The target is a DUF1801 domain-containing protein from Hymenobacter.

Target sequence: MPKSDTLSQQIQQELRQQLQAVGSLSDSCQEIVTEQLTACLPLLLSLQPTRVSGWQDKLYHGAHLIIDFRNDCQLTVAEYCPAKDAAPDAADTRIFIHRRGTLQSYLACHHTKLEAALQRTLPTLAAGLAAMS

Starting minibinder sequence: MKEITIYHGDKKVVVDIIEEDGKMGALFRLYEKVDPNDDDNYRQIDMTFAPVKDAKDILRIVIKLLR

All complexes described here are computed models, and the binding outcomes drawn from them are predictions, not measurements.

Trial 1 puts E20T/L27I into the starting design, the first parent, and predicted affinity decreases. In the parent, binder E20 on strand 2 lies against target Y106, and L27 on strand 3 against target F96. The mutant cannot be placed reliably on the target, so it offers no contacts to compare. The β-branched replacements may fit these aromatic rings less well. Neither is kept.

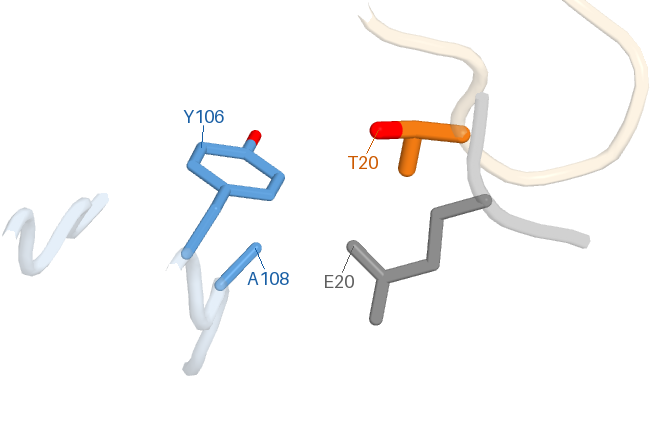
E20T near target Y106 and A108, with the old side chain in gray, the new one in orange and target residues in blue. In every panel, a dashed line is a polar contact in that particular model; the text follows the consensus of the predictions, so the two can differ.

Trial 2, I18M/R29S/M47Y, leaves predicted binding about the same. Binder M18 keeps target Y106 and trades L103 for F96. R29S gives up hydrogen bonds to target H98 and the G101 backbone. On strand 4, Y47 leaves target W55 but reaches I66 and hydrogen-bonds to Q74, while the binder's F49 backbone gains a bond to target D57. Gains and losses may cancel, and the parent stays.

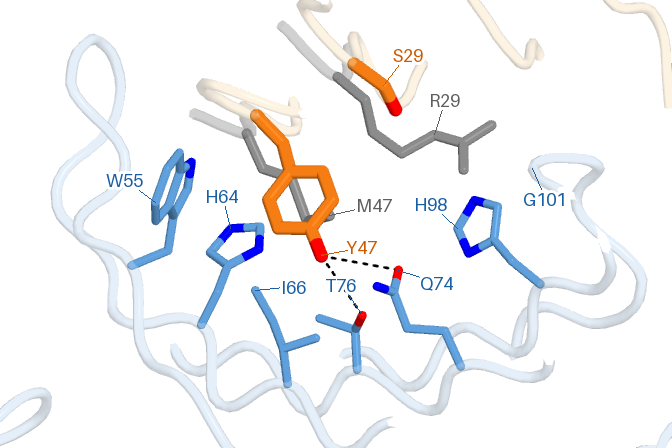
M47Y and R29S with target W55, H64, Q74, H98 and G101.

Trial 3 tests D16N/D46Y/I61L, and the predicted effect is neutral. Binder N16 still rests on target L103 but lacks the aspartate's hydrogen bond to H98. Where binder D46 lay against target K58, Y46 hydrogen-bonds to that residue's backbone and to target D57. In the binder's helix, position 61 remains marginal and L65 loses target L59. New bonds on strand 4 perhaps offset the losses. The mutations are dropped.

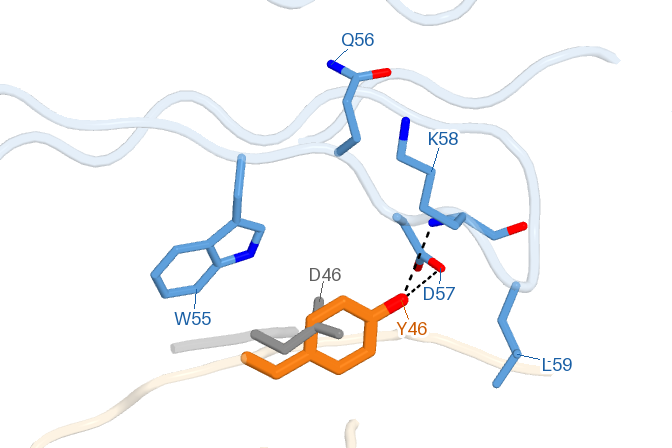
D46Y beside the target stretch from W55 to L59.

Trial 4 introduces E19R/M47S, which is predicted to bind far better. Binder position 19 has no lasting target contact before or after. M47 lay against target W55, H64 and T76, whereas S47 hydrogen-bonds to W55 and H64 and pairs backbone to backbone with target K58. Nearby, binder Q44 gains a hydrogen bond to target Q74, and the F49 backbone gains one to target D57. Binder F49 loses target Y106, and L65 shifts from target L59 to K58.

A small hydroxyl side chain plausibly lets strand 4 settle closer while satisfying the ring nitrogens of tryptophan and histidine, although a contribution from E19R cannot be excluded. This double mutant becomes the parent.

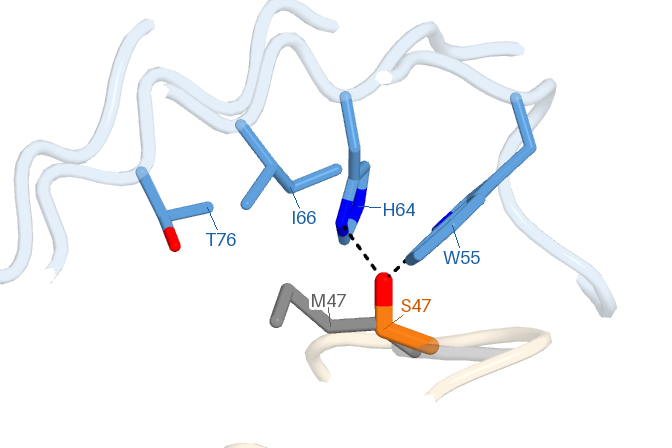
M47S among target W55, H64, I66 and T76.

Trial 5 makes the single mutation Q44Y, and predicted affinity decreases sharply. Binder Q44 rests on target W55 and hydrogen-bonds to Q74. Tyrosine keeps W55 and adds target I66, but the Q74 bond disappears, as does the bond from binder S47 to target W55. Extra nonpolar contact seems a poor exchange for this polar network, which the bulky ring may distort. Q44 stays.

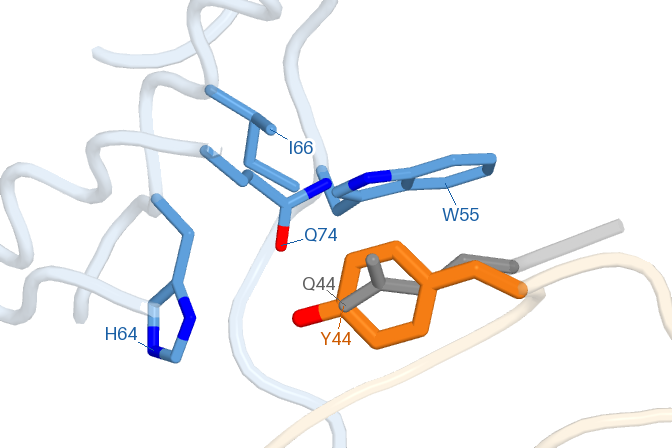
Q44Y with target W55, H64, I66 and Q74.

In trial 6, F49W is predicted to bind about as well as the parent. Tryptophan preserves the backbone hydrogen bonds to target D57 and Y80, lies against Y80, R94 and F96 as phenylalanine does, and extends to Y106. Elsewhere, binder S47 gains packing against target H64 but loses its bond to W55, and the binder's helix loses contacts with target K58 and L59. The site appears to accept a larger ring without net benefit, so F49 remains.

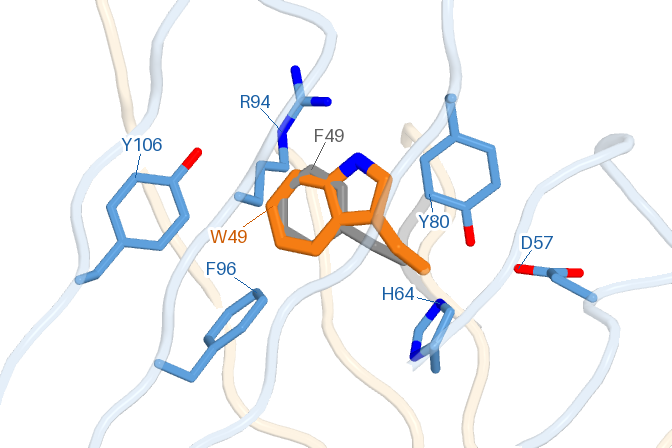
F49W with target D57, Y80, R94, F96 and Y106.

Trial 7 combines E3Q/K11Y/P51R, and predicted affinity increases. On strand 1, binder E3 only grazed target G101 and T102, while Q3 hydrogen-bonds to the G101 backbone. An amide can donate a hydrogen bond where a carboxylate cannot, which may account for the gain. Binder L65 also regains target L59, and position 11 stays out of contact. Binder R51, replacing a proline that brushed target Y60, brings a positive charge near target R94, an unlikely source of benefit. The individual effects are unresolved, and all three mutations pass into the new parent.

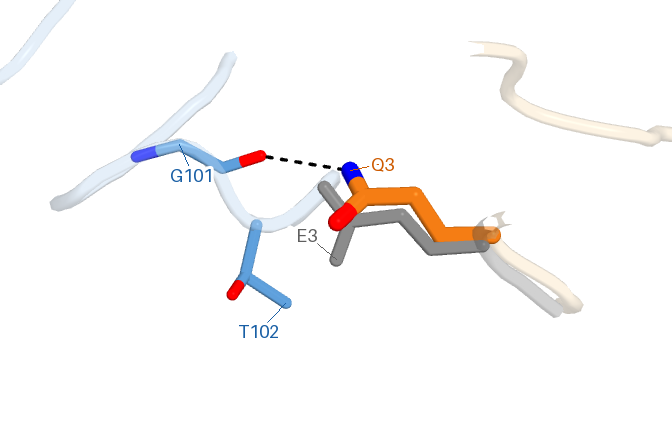
E3Q next to target G101 and T102.

Trial 8 applies L27V/D46E/T48F, with a strongly negative predicted effect. In the parent, L27 meets target F96, D46 meets target K58, and T48 hydrogen-bonds to target D57. Modelling yields no dependable arrangement for the mutant complex. Phenylalanine cannot supply threonine's hydroxyl, and valine may fall short of F96, but these are inferences from chemistry alone. The parent is retained.

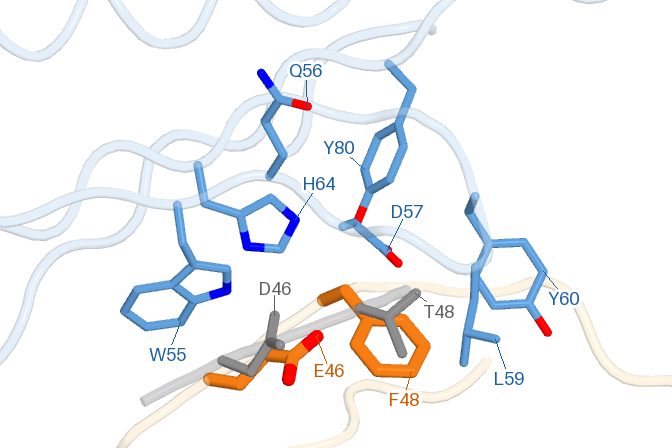
T48F and D46E with target W55, D57, L59, Y60 and Y80.

With L27F/I45R/K64W in trial 9, predicted affinity is essentially unchanged. Binder F27 adds target H98 to the existing F96 contact, and W64 covers target K58 as well as L59. R45, like the isoleucine, only skims target W55. Binder D46 forms a salt bridge with target K58, and I18 and F49 pick up target L103 and Y106 respectively, while L65 loses target L59. The contacts do not explain why this broader interface brings no gain. Nothing is carried forward.

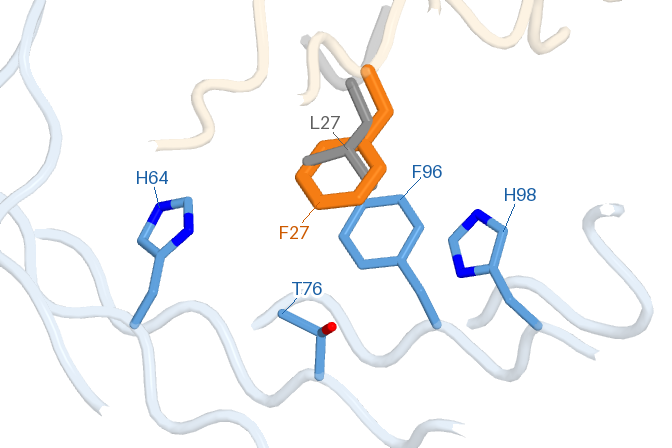
L27F with target H64, T76, F96 and H98.

Trial 10, S47A/F49M, is predicted to diminish binding greatly. Binder A47 touches target H64 but has no hydroxyl to bond with it or with W55. M49 keeps the phenylalanine's neighbours, target Y80, R94 and F96, yet loses the backbone bond to target D57. Binder T48 gains contact with target L59. Small size alone may be insufficient at position 47, though losing the ring at 49 could matter as much. The pair is discarded.

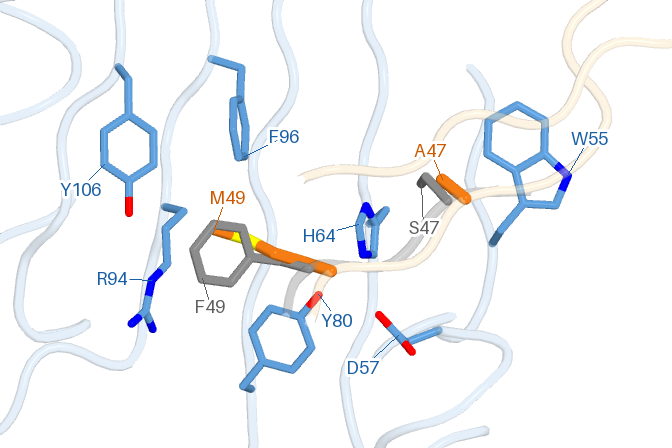
F49M and S47A with target W55, D57, H64, Y80, R94 and F96.

Trial 11 makes D57E in the binder's own helix, and predicted binding holds steady. Neither acid makes a persistent contact with the target, and the only interface change is that binder E20 no longer lies against target Y106. That fits a conservative substitution away from the binding surface. The parent is unchanged.

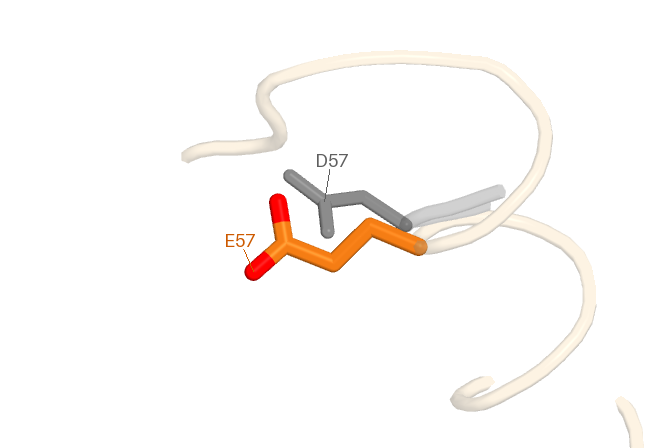
Binder mutation D57E, with no target residue close enough to draw.

Trial 12 pairs Q44N/A50V, and the mutant is predicted to bind much worse. Binder N44 still touches target W55 but no longer bonds to Q74. V50 sits against target Y60 just as alanine does, and binder I18 gains target L103. Asparagine is a methylene shorter than glutamine and probably cannot span the gap. This agrees with trial 5, although a cost from valine is also possible. Neither mutation is adopted.

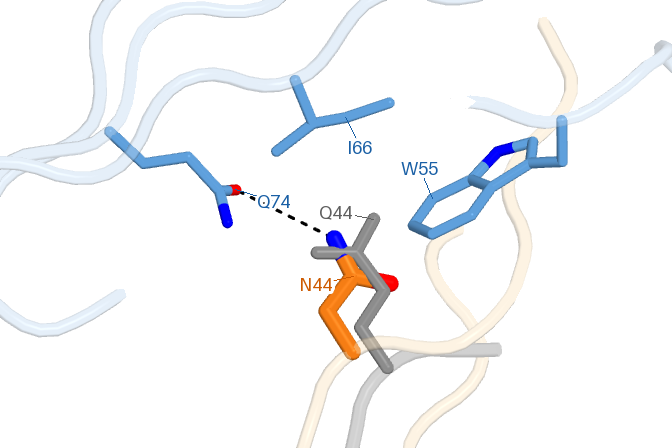
Q44N facing target W55, I66 and Q74.

For R19A/T48V in trial 13, the predicted effect is negative. Binder position 19 goes from no stable contact to a glancing one with target Y106. V48 rests on target D57 and L59 without threonine's hydrogen bond to D57. Target W55 loses its contact with binder Q44 and its bond to S47, and binder E20 comes off target Y106. Since valine nearly matches threonine in shape, the missing hydroxyl is a reasonable suspect, but R19A may share the cost. The parent stands.

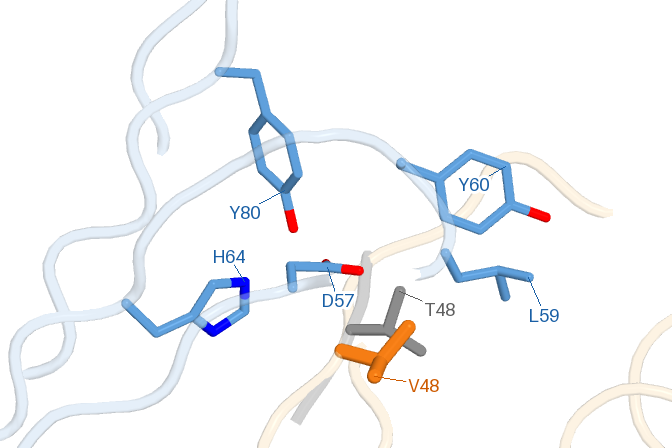
T48V with target D57, L59, Y60, H64 and Y80.

Trial 14 makes G25A on strand 3, which is predicted to boost binding. Neither glycine nor alanine holds a contact with the target, and binder E20 loses its packing against target Y106, so the contacts offer no clear explanation. Alanine restricts the backbone more than glycine and may steady the sheet that presents the binding residues. G25A joins the parent.

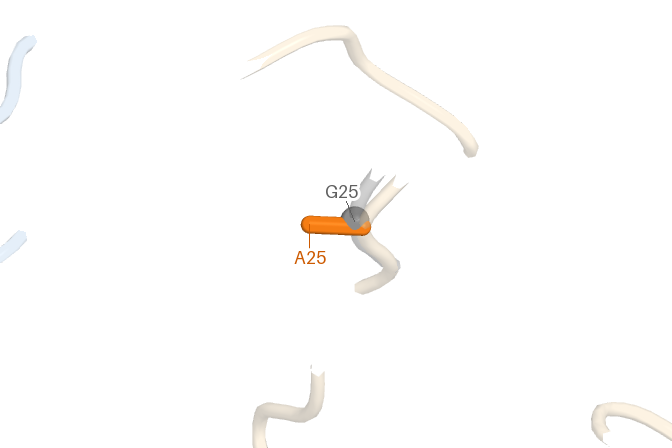
G25A in the binder, with no target residue near enough to be shown.

Trial 15 tests Q44L/S47M/T48Q, and predicted affinity decreases steeply. Binder L44 loses the bond to target Q74 and makes only faint contacts. M47 lies against target H64, I66 and T76 without serine's bonds to W55 and H64, and Q48 touches target L59 instead of bonding to D57. Backbone bonds from binder F49 to target Y80 and from L65 to target K58 also vanish, along with the contact of binder K64 with target L59. Stripping so much of strand 4's polar network probably loosens its neighbours too. The set is rejected.

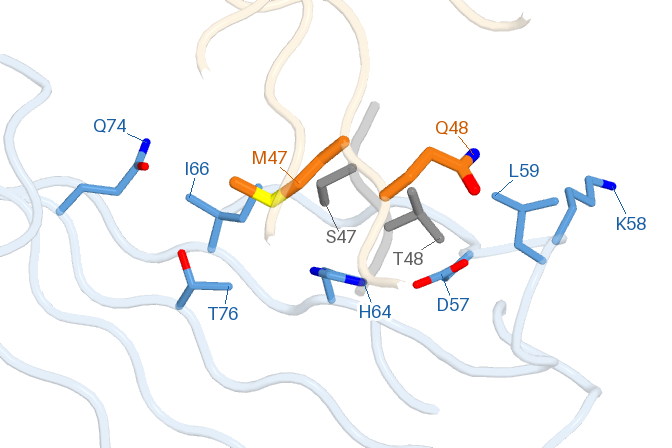
S47M and T48Q with target D57, K58, L59, H64, I66 and T76.

Trial 16, F49Y, has no appreciable predicted effect. Tyrosine retains the backbone bonds to target D57 and Y80 and the ring contacts with Y80, R94 and F96. It adds a hydrogen bond to target Y106, against which binder E20 packs again. The new bond may merely repay the cost of taking a hydroxyl out of water. The parent keeps F49.

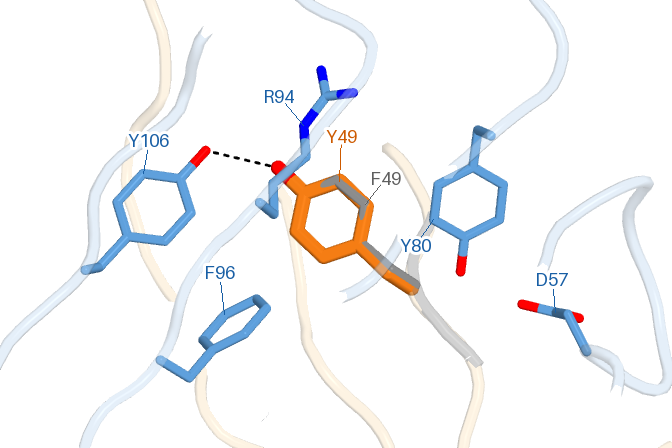
F49Y among target D57, Y80, R94, F96 and Y106.

Trial 17 introduces D46E/S47M, which is predicted to bind worse. Binder E46 meets target K58 as the aspartate does. M47 spreads over target W55, H64, I66 and T76, but serine's hydrogen bonds are gone, and so is the bond from the binder's F49 backbone to target D57. This reverses several changes seen in trial 4 and points to position 47, though D46E is not tested alone. The parent is kept.

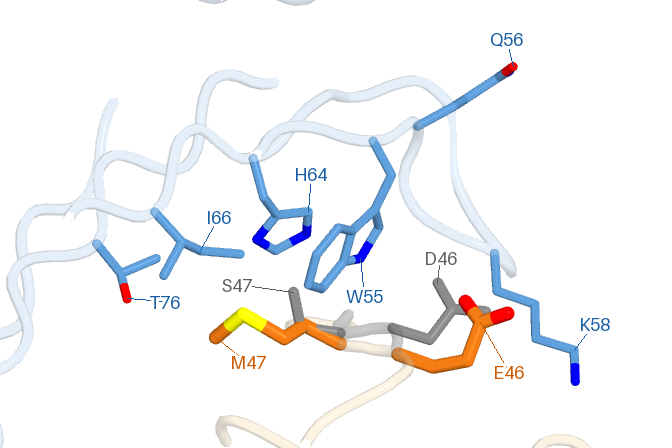
S47M and D46E with target W55, K58, H64, I66 and T76.

The best design overall is the one from trial 14. It carries E3Q/K11Y/E19R/G25A/M47S/P51R, has a confidently modelled interface, and is predicted to bind far better than the starting design.

Final sequence: MKQITIYHGDYKVVVDIIREDGKMAALFRLYEKVDPNDDDNYRQIDSTFARVKDAKDILRIVIKLLR

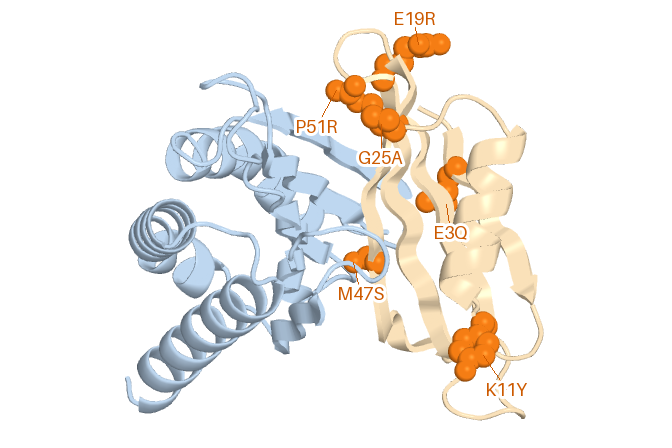
The whole final complex, with the target in pale blue, the binder in pale orange and side chains that differ from the start as orange spheres.

Against this target, the predictions favor a binder whose strand 4 carries polar side chains of closely matched length. Glutamine at 44 reaches target Q74, serine at 47 bonds to target W55 and H64, and threonine at 48 bonds to target D57. Only position 44 among these is tested alone, so the case for the others rests on combined mutations. Binder position 49 suits an aromatic ring against target Y80, R94 and F96, with its backbone bonded to target D57 and Y80. Phenylalanine, tyrosine and tryptophan serve about equally.

Around this core, the favored model places binder L27 on target F96, I18 on target Y106, A50 on target Y60, and the helix residues K64 and L65 on the target's K58–L59 loop. Binder D16 and R29 hydrogen-bond to target H98, and Q3 and R29 to the target's G101 backbone. Binder E20 forms a salt bridge with target R94 and a hydrogen bond with Y106. Away from the interface, alanine is preferred to glycine at binder position 25.

The predictions argue against trading the hydrogen bonds at binder positions 44, 47 and 48 for hydrophobic bulk, or for polar side chains of a different reach. β-branched residues at 27 also warrant caution, since they appear only in combinations that yield no reliable complex. Enlarging side chains to add contacts elsewhere generally brings little predicted benefit compared with keeping the strand 4 network intact.